Fitting a minibinder to the helical face of a CBS domain protein

A helical surface rich in leucine, valine and methionine offers a binder plenty of nonpolar area to bury, but few directional interactions to fix its position. When charged residues border that surface, the binder must also accommodate groups that are costly to remove from water. A CBS domain-containing protein from Rhodanobacteraceae poses this problem, here for a 70-residue minibinder. All structures and binding outcomes that follow are computational predictions, not measurements.

The target sequence is: MQVHKLCTHQVVSVSPAASVTEAARLMRQRHVGMLVVVEQPNGERIPVGVLTDRDIVIQVVAPEVPCAQLRVDEVMTRDPATCSHDELLLDAVARMRTHGVRRLPVLNAKGGLCGLLSLDDIYGALGVYLQEMSRALVRGQVREMEARP

The starting binder is: DDDMLEEIEEIYEILLELARFFFDGDDDNDYGSDDDPDDDFGDPDGNDDFFFLQRLLAQFDDIFYMYSNQ

Structure prediction before any mutation:
């Protein structure tokens, strides 16, 4: 089972040069608690960091840092753990565990951001997948009974 | 079906890895926030993860039972 089958493909991203205020507004508008920080040197969104609402609370709000000119690249976590879109889901989950993260940016073959893998999406997608397996087993039993008097 | 058995075994391994993630406890090495993007007014706790994992394990058990008895 590969990552691309279970990941979210609409990933909210932000420039490292954006202000923290712009990032916070984007989080609020898009209803996300994390942004993937990307550079776009050739049209591909290349991840260079991640920024969370927790990062803003802990690193900006709590220490009362003046944020008017504060940029995303001054607060973000650099060099985030990532996974490949064609990677086995098992290996990606193990990477989440070993890095202590609940989300991994997903990269295409060009190293560009193409998705976001999260534990919440994994739980949901596995639930759907198990239901499809159950339906397949039931249909097989019905067809066998009908085909073999 | 050998293909179905391989899928069942792969799902089992993924569920075990998720369980290890849940039971490894609170490690402060998390740099990528575990907050739900649609957070309400509280910190989401491990109860939601535990609930979802338990539900998945129950579904898996039903699948394995059905597979073994076809």
């Amino acid at each position: 089972m590969q990552v691309h089958k279970l990941c979210t493909h609409q990933v909210v991203s932000v420039s490292p040069a954006a202000s923290v205020t712009e990032a916070a507004r984007l989080m609020r508008q898009r209803h996300v608690g994390m942004l993937v920080v990307v550079e776009q040197p050739n049209g591909e969104r290349i991840p260079v960091g991640v920024l969370t609402d927790r990062d803003i609370v802990i690193q900006v709000v709590a220490p009362e840092v003046p944020c008017a000119q504060l940029r995303v690249d001054e607060v973000m976590t650099r060099d985030p753990a990532t996974c490949s879109h064609d990677e086995l889901l098992l290996d990606a989950v193990a990477r989440m565990r070993t890095h202590g993260v609940r989300r991994l940016p997903v990269l295409n073959a060009k190293g560009g951001l193409c998705g976001l893998l999260s534990l919440d999406d994994i739980y949901g997608a596995l639930g759907v997948y198990l239901q499809e397996m159950s339906r397949a087993l039931v249909r097989g039993q019905v067809r066998e009974m009908e085909a073999r008097p | 079906d050998d293909d179905m058995l391989e899928e069942i075994e792969e799902i089992y391994e993924i569920l075990l890895e998720l369980a290890r993630f849940f039971f490894d406890g609170d490690d402060d090495n998390d740099y990528g926030s575990d907050d739900d993007p649609d957070d309400d007014f509280g910190d989401p706790d491990g109860n939601d993860d535990f609930f979802f994992l338990q539900r998945l394990l129950a579904q898996f058990d039903d699948i394995f039972y059905m597979y073994s008895n076809q």

The binder presents two helices joined by an acidic loop. The first runs along target L89, L90, V93, R97, Y129 and M133, and the second along target Y123, L126, L130 and L137. Each mutant is built from and compared with the working design, meaning the best binder found up to that point. All mutations are in the binder.

Benchmarked against the working design, E17→A ranks lower for predicted binding. The glutamate, in the first helix, lies against target L90, V93, A94 and R97 and forms a salt bridge with the arginine. Alanine only grazes L90 and V93, and binder L18 also loses its contact with V93. Both packing and charge pairing disappear, so either could account for the loss.

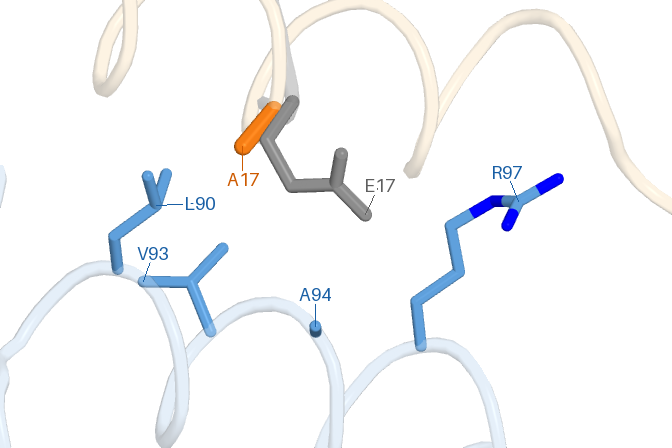
E17→A beside target L90, V93, A94 and R97, with the old side chain gray, the new one orange and target residues blue. Only one of the repeated predictions is pictured each time, with dashes for its possible hydrogen bonds; a bond that most other predictions lack is treated as absent in the text.

After L18→P/Y67→F, the predicted affinity is far lower. Binder L18 rests on target V93 and Y123, while Y67, late in the second helix, meets target L137. The mutant cannot be placed reliably on the target. Proline lacks a backbone amide hydrogen and plausibly disrupts the first helix, but the paired mutations leave the cause unresolved.

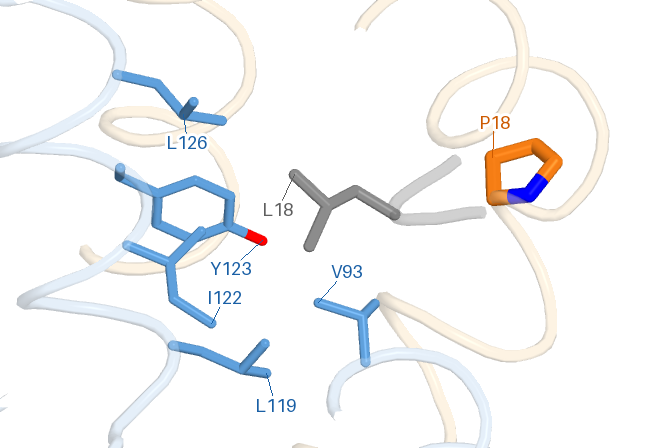
L18→P near target V93, Y123 and L126, with the mutant superimposed on the earlier pose.

If I11→L/D34→K is adopted, the working design is predicted to remain much the better binder. I11, in the first helix, contacts target Y129 and L130, whereas loop residue D34 has no persistent partner. No trustworthy complex emerges. Moving a side-chain branch could spoil a close fit, and reversing a charge could alter the loop, but these effects cannot be separated.

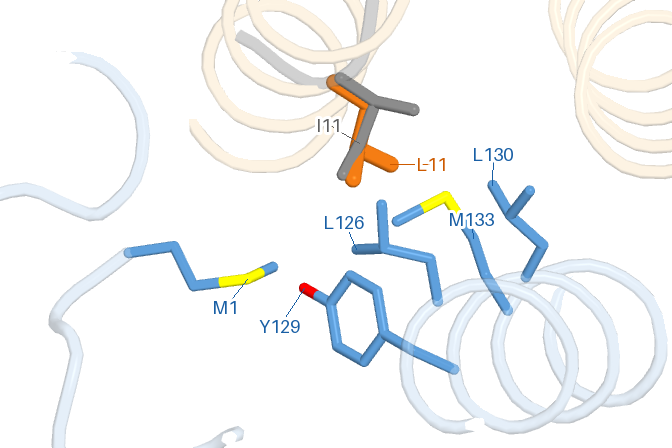
I11→L among target L126, Y129, L130 and M133.

For D45→N, the modelled result is probably no real difference in affinity. Neither the acid nor the amide at this second-helix position holds a contact with the target, so the charge appears to matter little. The aspartate stays.

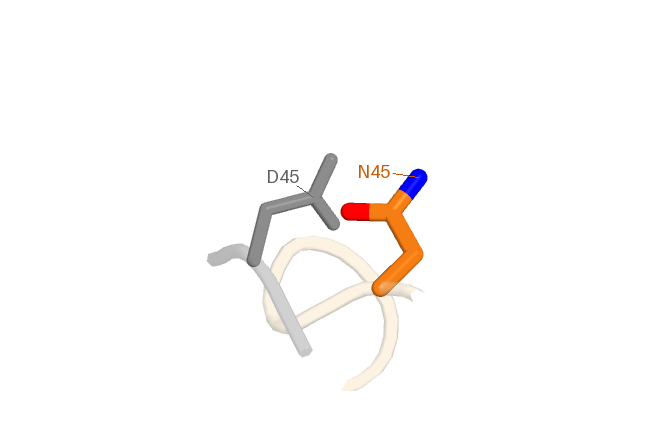
D45→N, with no target residue near enough to be drawn.

Once D34→I is introduced, the binder is predicted to be about as tight as before. Isoleucine brushes target R54, where aspartate had no lasting contact, but so marginal an encounter probably buries little surface. The mutation is not retained.

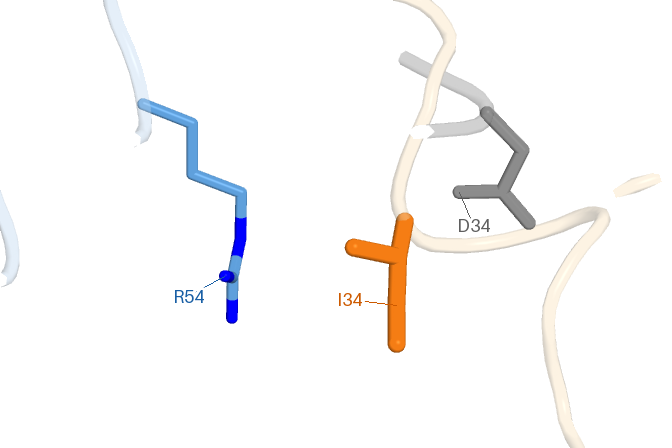
D34→I near target R54, with the previous binder superimposed on the new pose.

Set against the working design, F52→M ranks higher for predicted binding. Both side chains reach from the second helix to target Y123, so a change of partners does not explain the gain. A flexible thioether may settle against the tyrosine ring more easily than a rigid phenyl group does. M52 enters the working design.

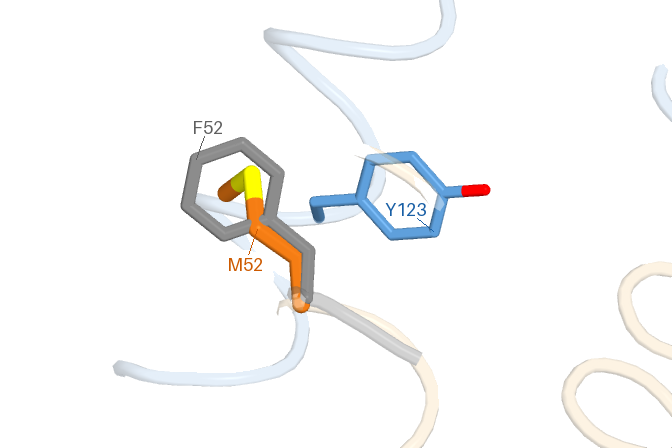
F52→M against target Y123.

After L56→I, the computed affinity is lower. Leucine, one turn further along the second helix, spans target Y123, L126 and L130. Isoleucine keeps Y123 and L126 but loses L130, and a new contact between binder L53 and target Y123 does not compensate. Since the two residues are isomers, shape is the likely cause: branching next to the backbone redistributes the bulk and is less favorable in a helix.

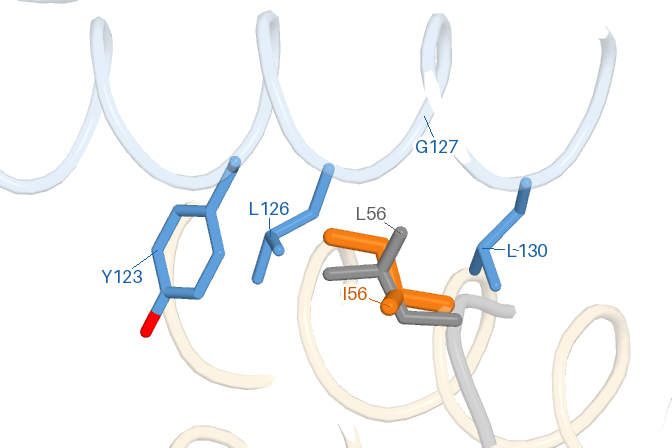
L56→I beside target Y123, L126, G127 and L130.

Should E17→D be made, the working design is expected to remain the better binder. Aspartate preserves the salt bridge to target R97 and the contact with L90, but gives up V93 and A94. Together with the alanine mutant, this suggests that charge alone is insufficient. The extra methylene of glutamate seems to let one residue cover nonpolar surface while pairing with the arginine.

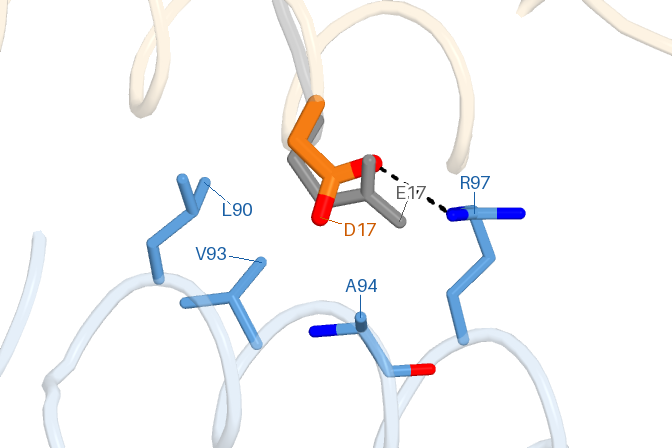
E17→D beside target L90, V93, A94 and R97.

The prediction for F21→A/Y67→D is probably a large loss in affinity. F21, in the first helix, sits against target M96, R97 and L119, while Y67 now only skims target L137. The mutant has no dependable binding mode. Emptying the space occupied by F21 is a plausible cause, although the new acid near a leucine may contribute.

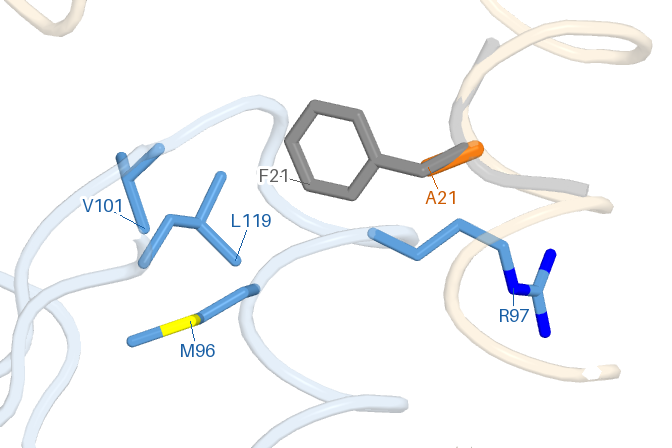
F21→A near target M96, R97, V101 and L119.

Once F21→L is introduced, the binder is predicted to be neither appreciably tighter nor weaker. Leucine meets the same target residues, M96, R97 and L119, which suggests that hydrophobic bulk suffices here without an aromatic ring. The working design keeps F21.

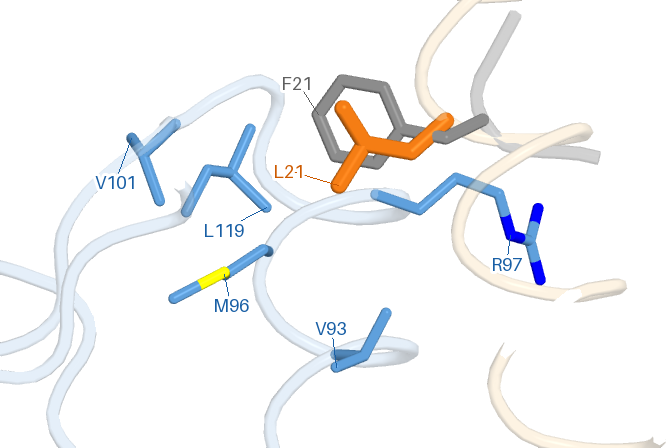
F21→L among target V93, M96, R97, V101 and L119.

Compared with the working design, E7→P/L18→E ranks far lower for predicted binding. At this stage binder E7 makes only a glancing contact with target M133, while L18 still lies on V93 and Y123. The mutant's placement is too uncertain to interpret. A proline early in the first helix and a carboxylate facing nonpolar surface are both potential liabilities.

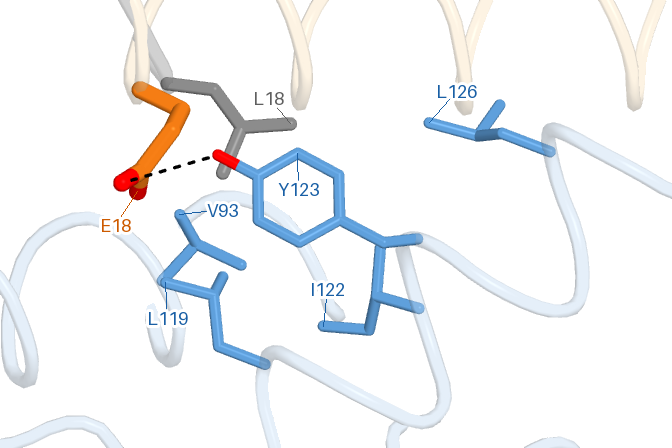
L18→E near target V93, L119, I122, Y123 and L126.

After D38→A, the predicted affinity is essentially the same. This loop position has no sustained contact with the target in either form, which is consistent with its indifference to losing a charge. D38 remains.

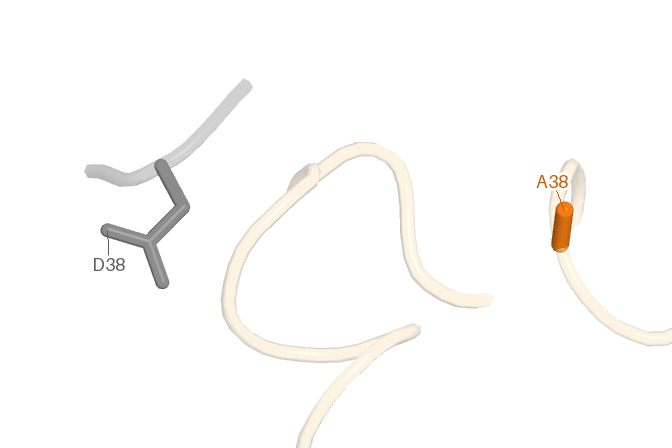
D38→A, with the previous binder superimposed on the new pose and no target residue within drawing range.

If I63→V is made, the mutant is predicted to outperform the working design. Isoleucine, in the second helix, touches target L130, M133, S134 and L137. Valine keeps all but L137, and the binder shifts on the target. A lost contact does not itself explain a gain, but removing one carbon may allow the helices to seat more comfortably. V63 is carried forward alongside M52.

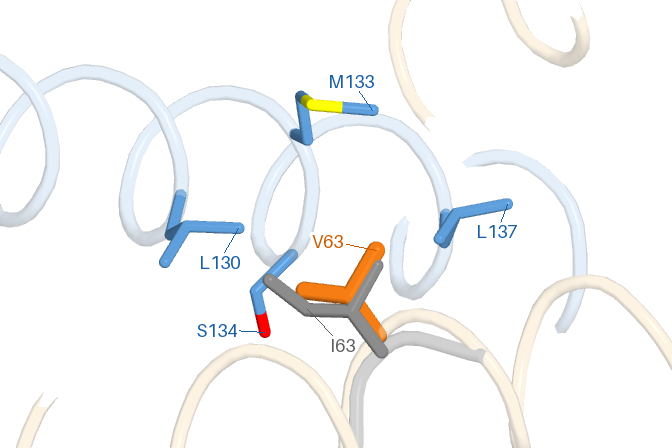
I63→V beside target L130, M133, S134 and L137.

In this new background, D45→N probably makes no real difference to the modelled affinity. Even after the shift in pose, neither side chain engages the target consistently, and the aspartate is kept.

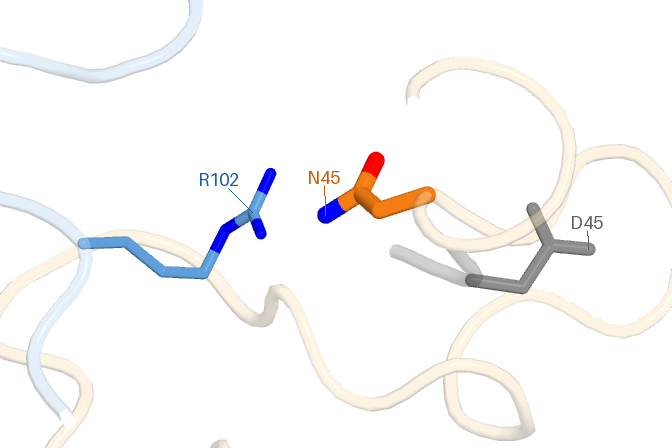
D45→N with target R102 nearby.

Once E7→R/D48→H is introduced, the binder is predicted to become tighter. Binder E7, which in the current pose hydrogen bonds to target Y129, gives way to an arginine that lies against M133. In the second helix, D48 had no regular partner, whereas H48 hydrogen bonds to target D120. Binder D49 also gains a hydrogen bond to target Y123. Replacing an acid with a hydrogen-bond donor near D120 makes chemical sense, as does laying arginine's aliphatic stem on methionine, but neither mutation is tested alone. Both join the working design.

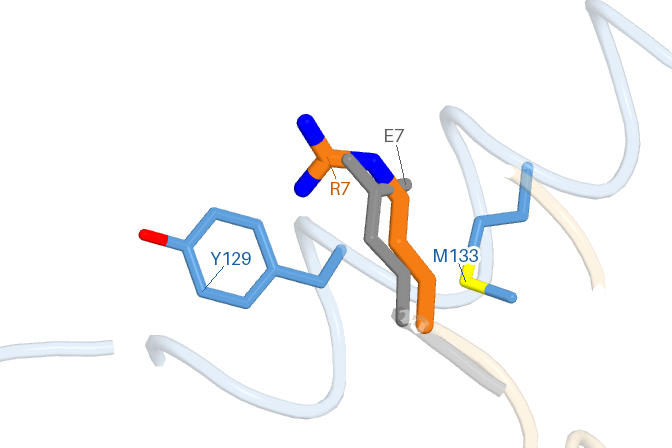
E7→R near target Y129 and M133.

Benchmarked against this working design, R55→Q ranks about equally for predicted binding. Neither residue at this second-helix position maintains contact with the target. Binder M66 picks up a contact with target S134 without evident benefit, and R55 is retained.

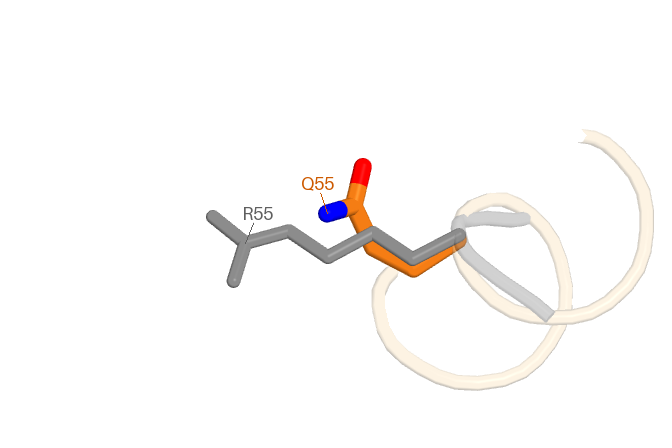
R55→Q, with no target residue close enough to show.

After L18→N, the computed affinity is far lower. The leucine that bridged target V93 and Y123 becomes a polar amide, and no credible bound arrangement is found. This single mutation isolates the sensitivity of position 18. Asparagine is costly to bury and is a poor helix former, so packing, helix stability or both may suffer. The same reading fits the proline and glutamate mutants, without clearing their accompanying mutations.

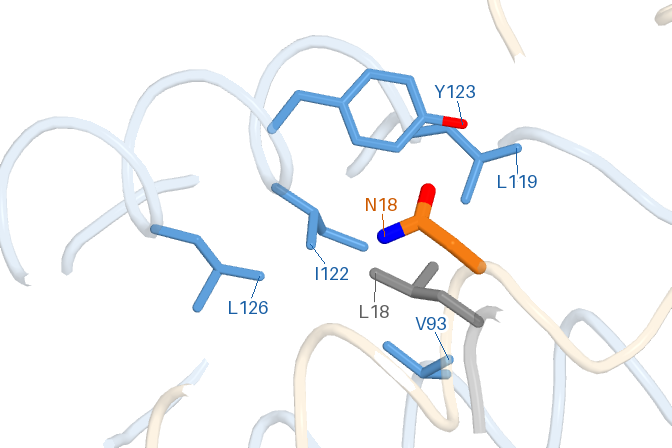
L18→N near target V93, Y123 and L126, with the mutant overlaid on the earlier pose.

If I8→E/L56→E is adopted, the working design is expected to remain by far the better binder. Binder I8, in the first helix, rests on target M133, and L56 now lies on Y123 and L126. The model cannot position the mutant with confidence. Each mutation points a carboxylate at largely nonpolar surface, where shedding water is probably expensive, though their individual contributions are unknown.

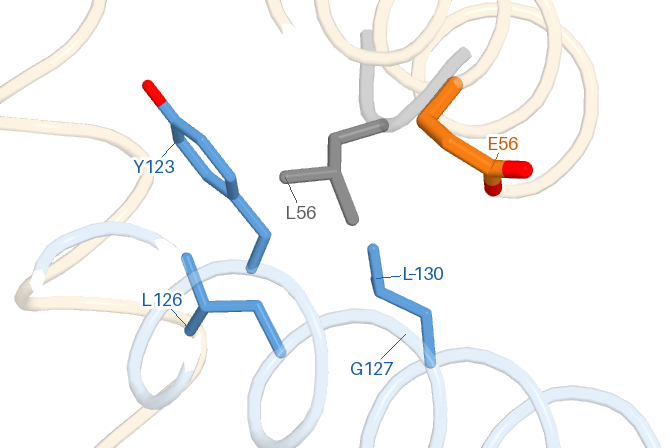
L56→E near target Y123, L126 and L130, with the mutant overlaid on the earlier pose.

The best design overall carries E7→R/D48→H/F52→M/I63→V. It ranks far above the starting binder for predicted binding, and its interface is modelled with confidence.

Its sequence is: DDDMLERIEEIYEILLELARFFFDGDDDNDYGSDDDPDDDFGDPDGNHDFFMLQRLLAQFDDVFYMYSNQ

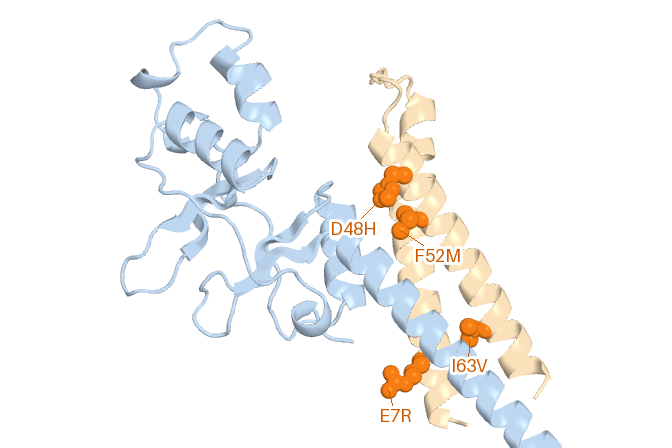
The final complex, with the target pale blue, the binder pale orange and side chains that differ from the start as orange spheres.

The predictions favor a binder that covers this target's nonpolar face with closely fitted side chains. Binder L18 on target V93 and Y123 is the clearest requirement, and position 56 prefers leucine to isoleucine against Y123 and L126. Position 21 accepts phenylalanine or leucine at target M96, R97 and L119. Binder I8, I11 and I14 extend the hydrophobic contact from target M133 to L89 and L90, although none is tested in isolation. Larger is not always better, since methionine is favored over phenylalanine at position 52 and valine over isoleucine at 63.

Around this core, the predictions favor polar residues that reach a complementary partner. Position 17 does best with glutamate, which both packs and pairs with target R97. Binder D49 pairs with target R102, and R7 and H48 are favored as a combination, meeting target M133 and D120 respectively. The single mutations at binder positions 34, 38, 45 and 55 offer little. The changes to avoid are a shorter side chain at 17, a polar one at 18 and, on the less direct evidence of paired mutations, prolines in the first helix, alanine at 21 and acids directed into the hydrophobic face.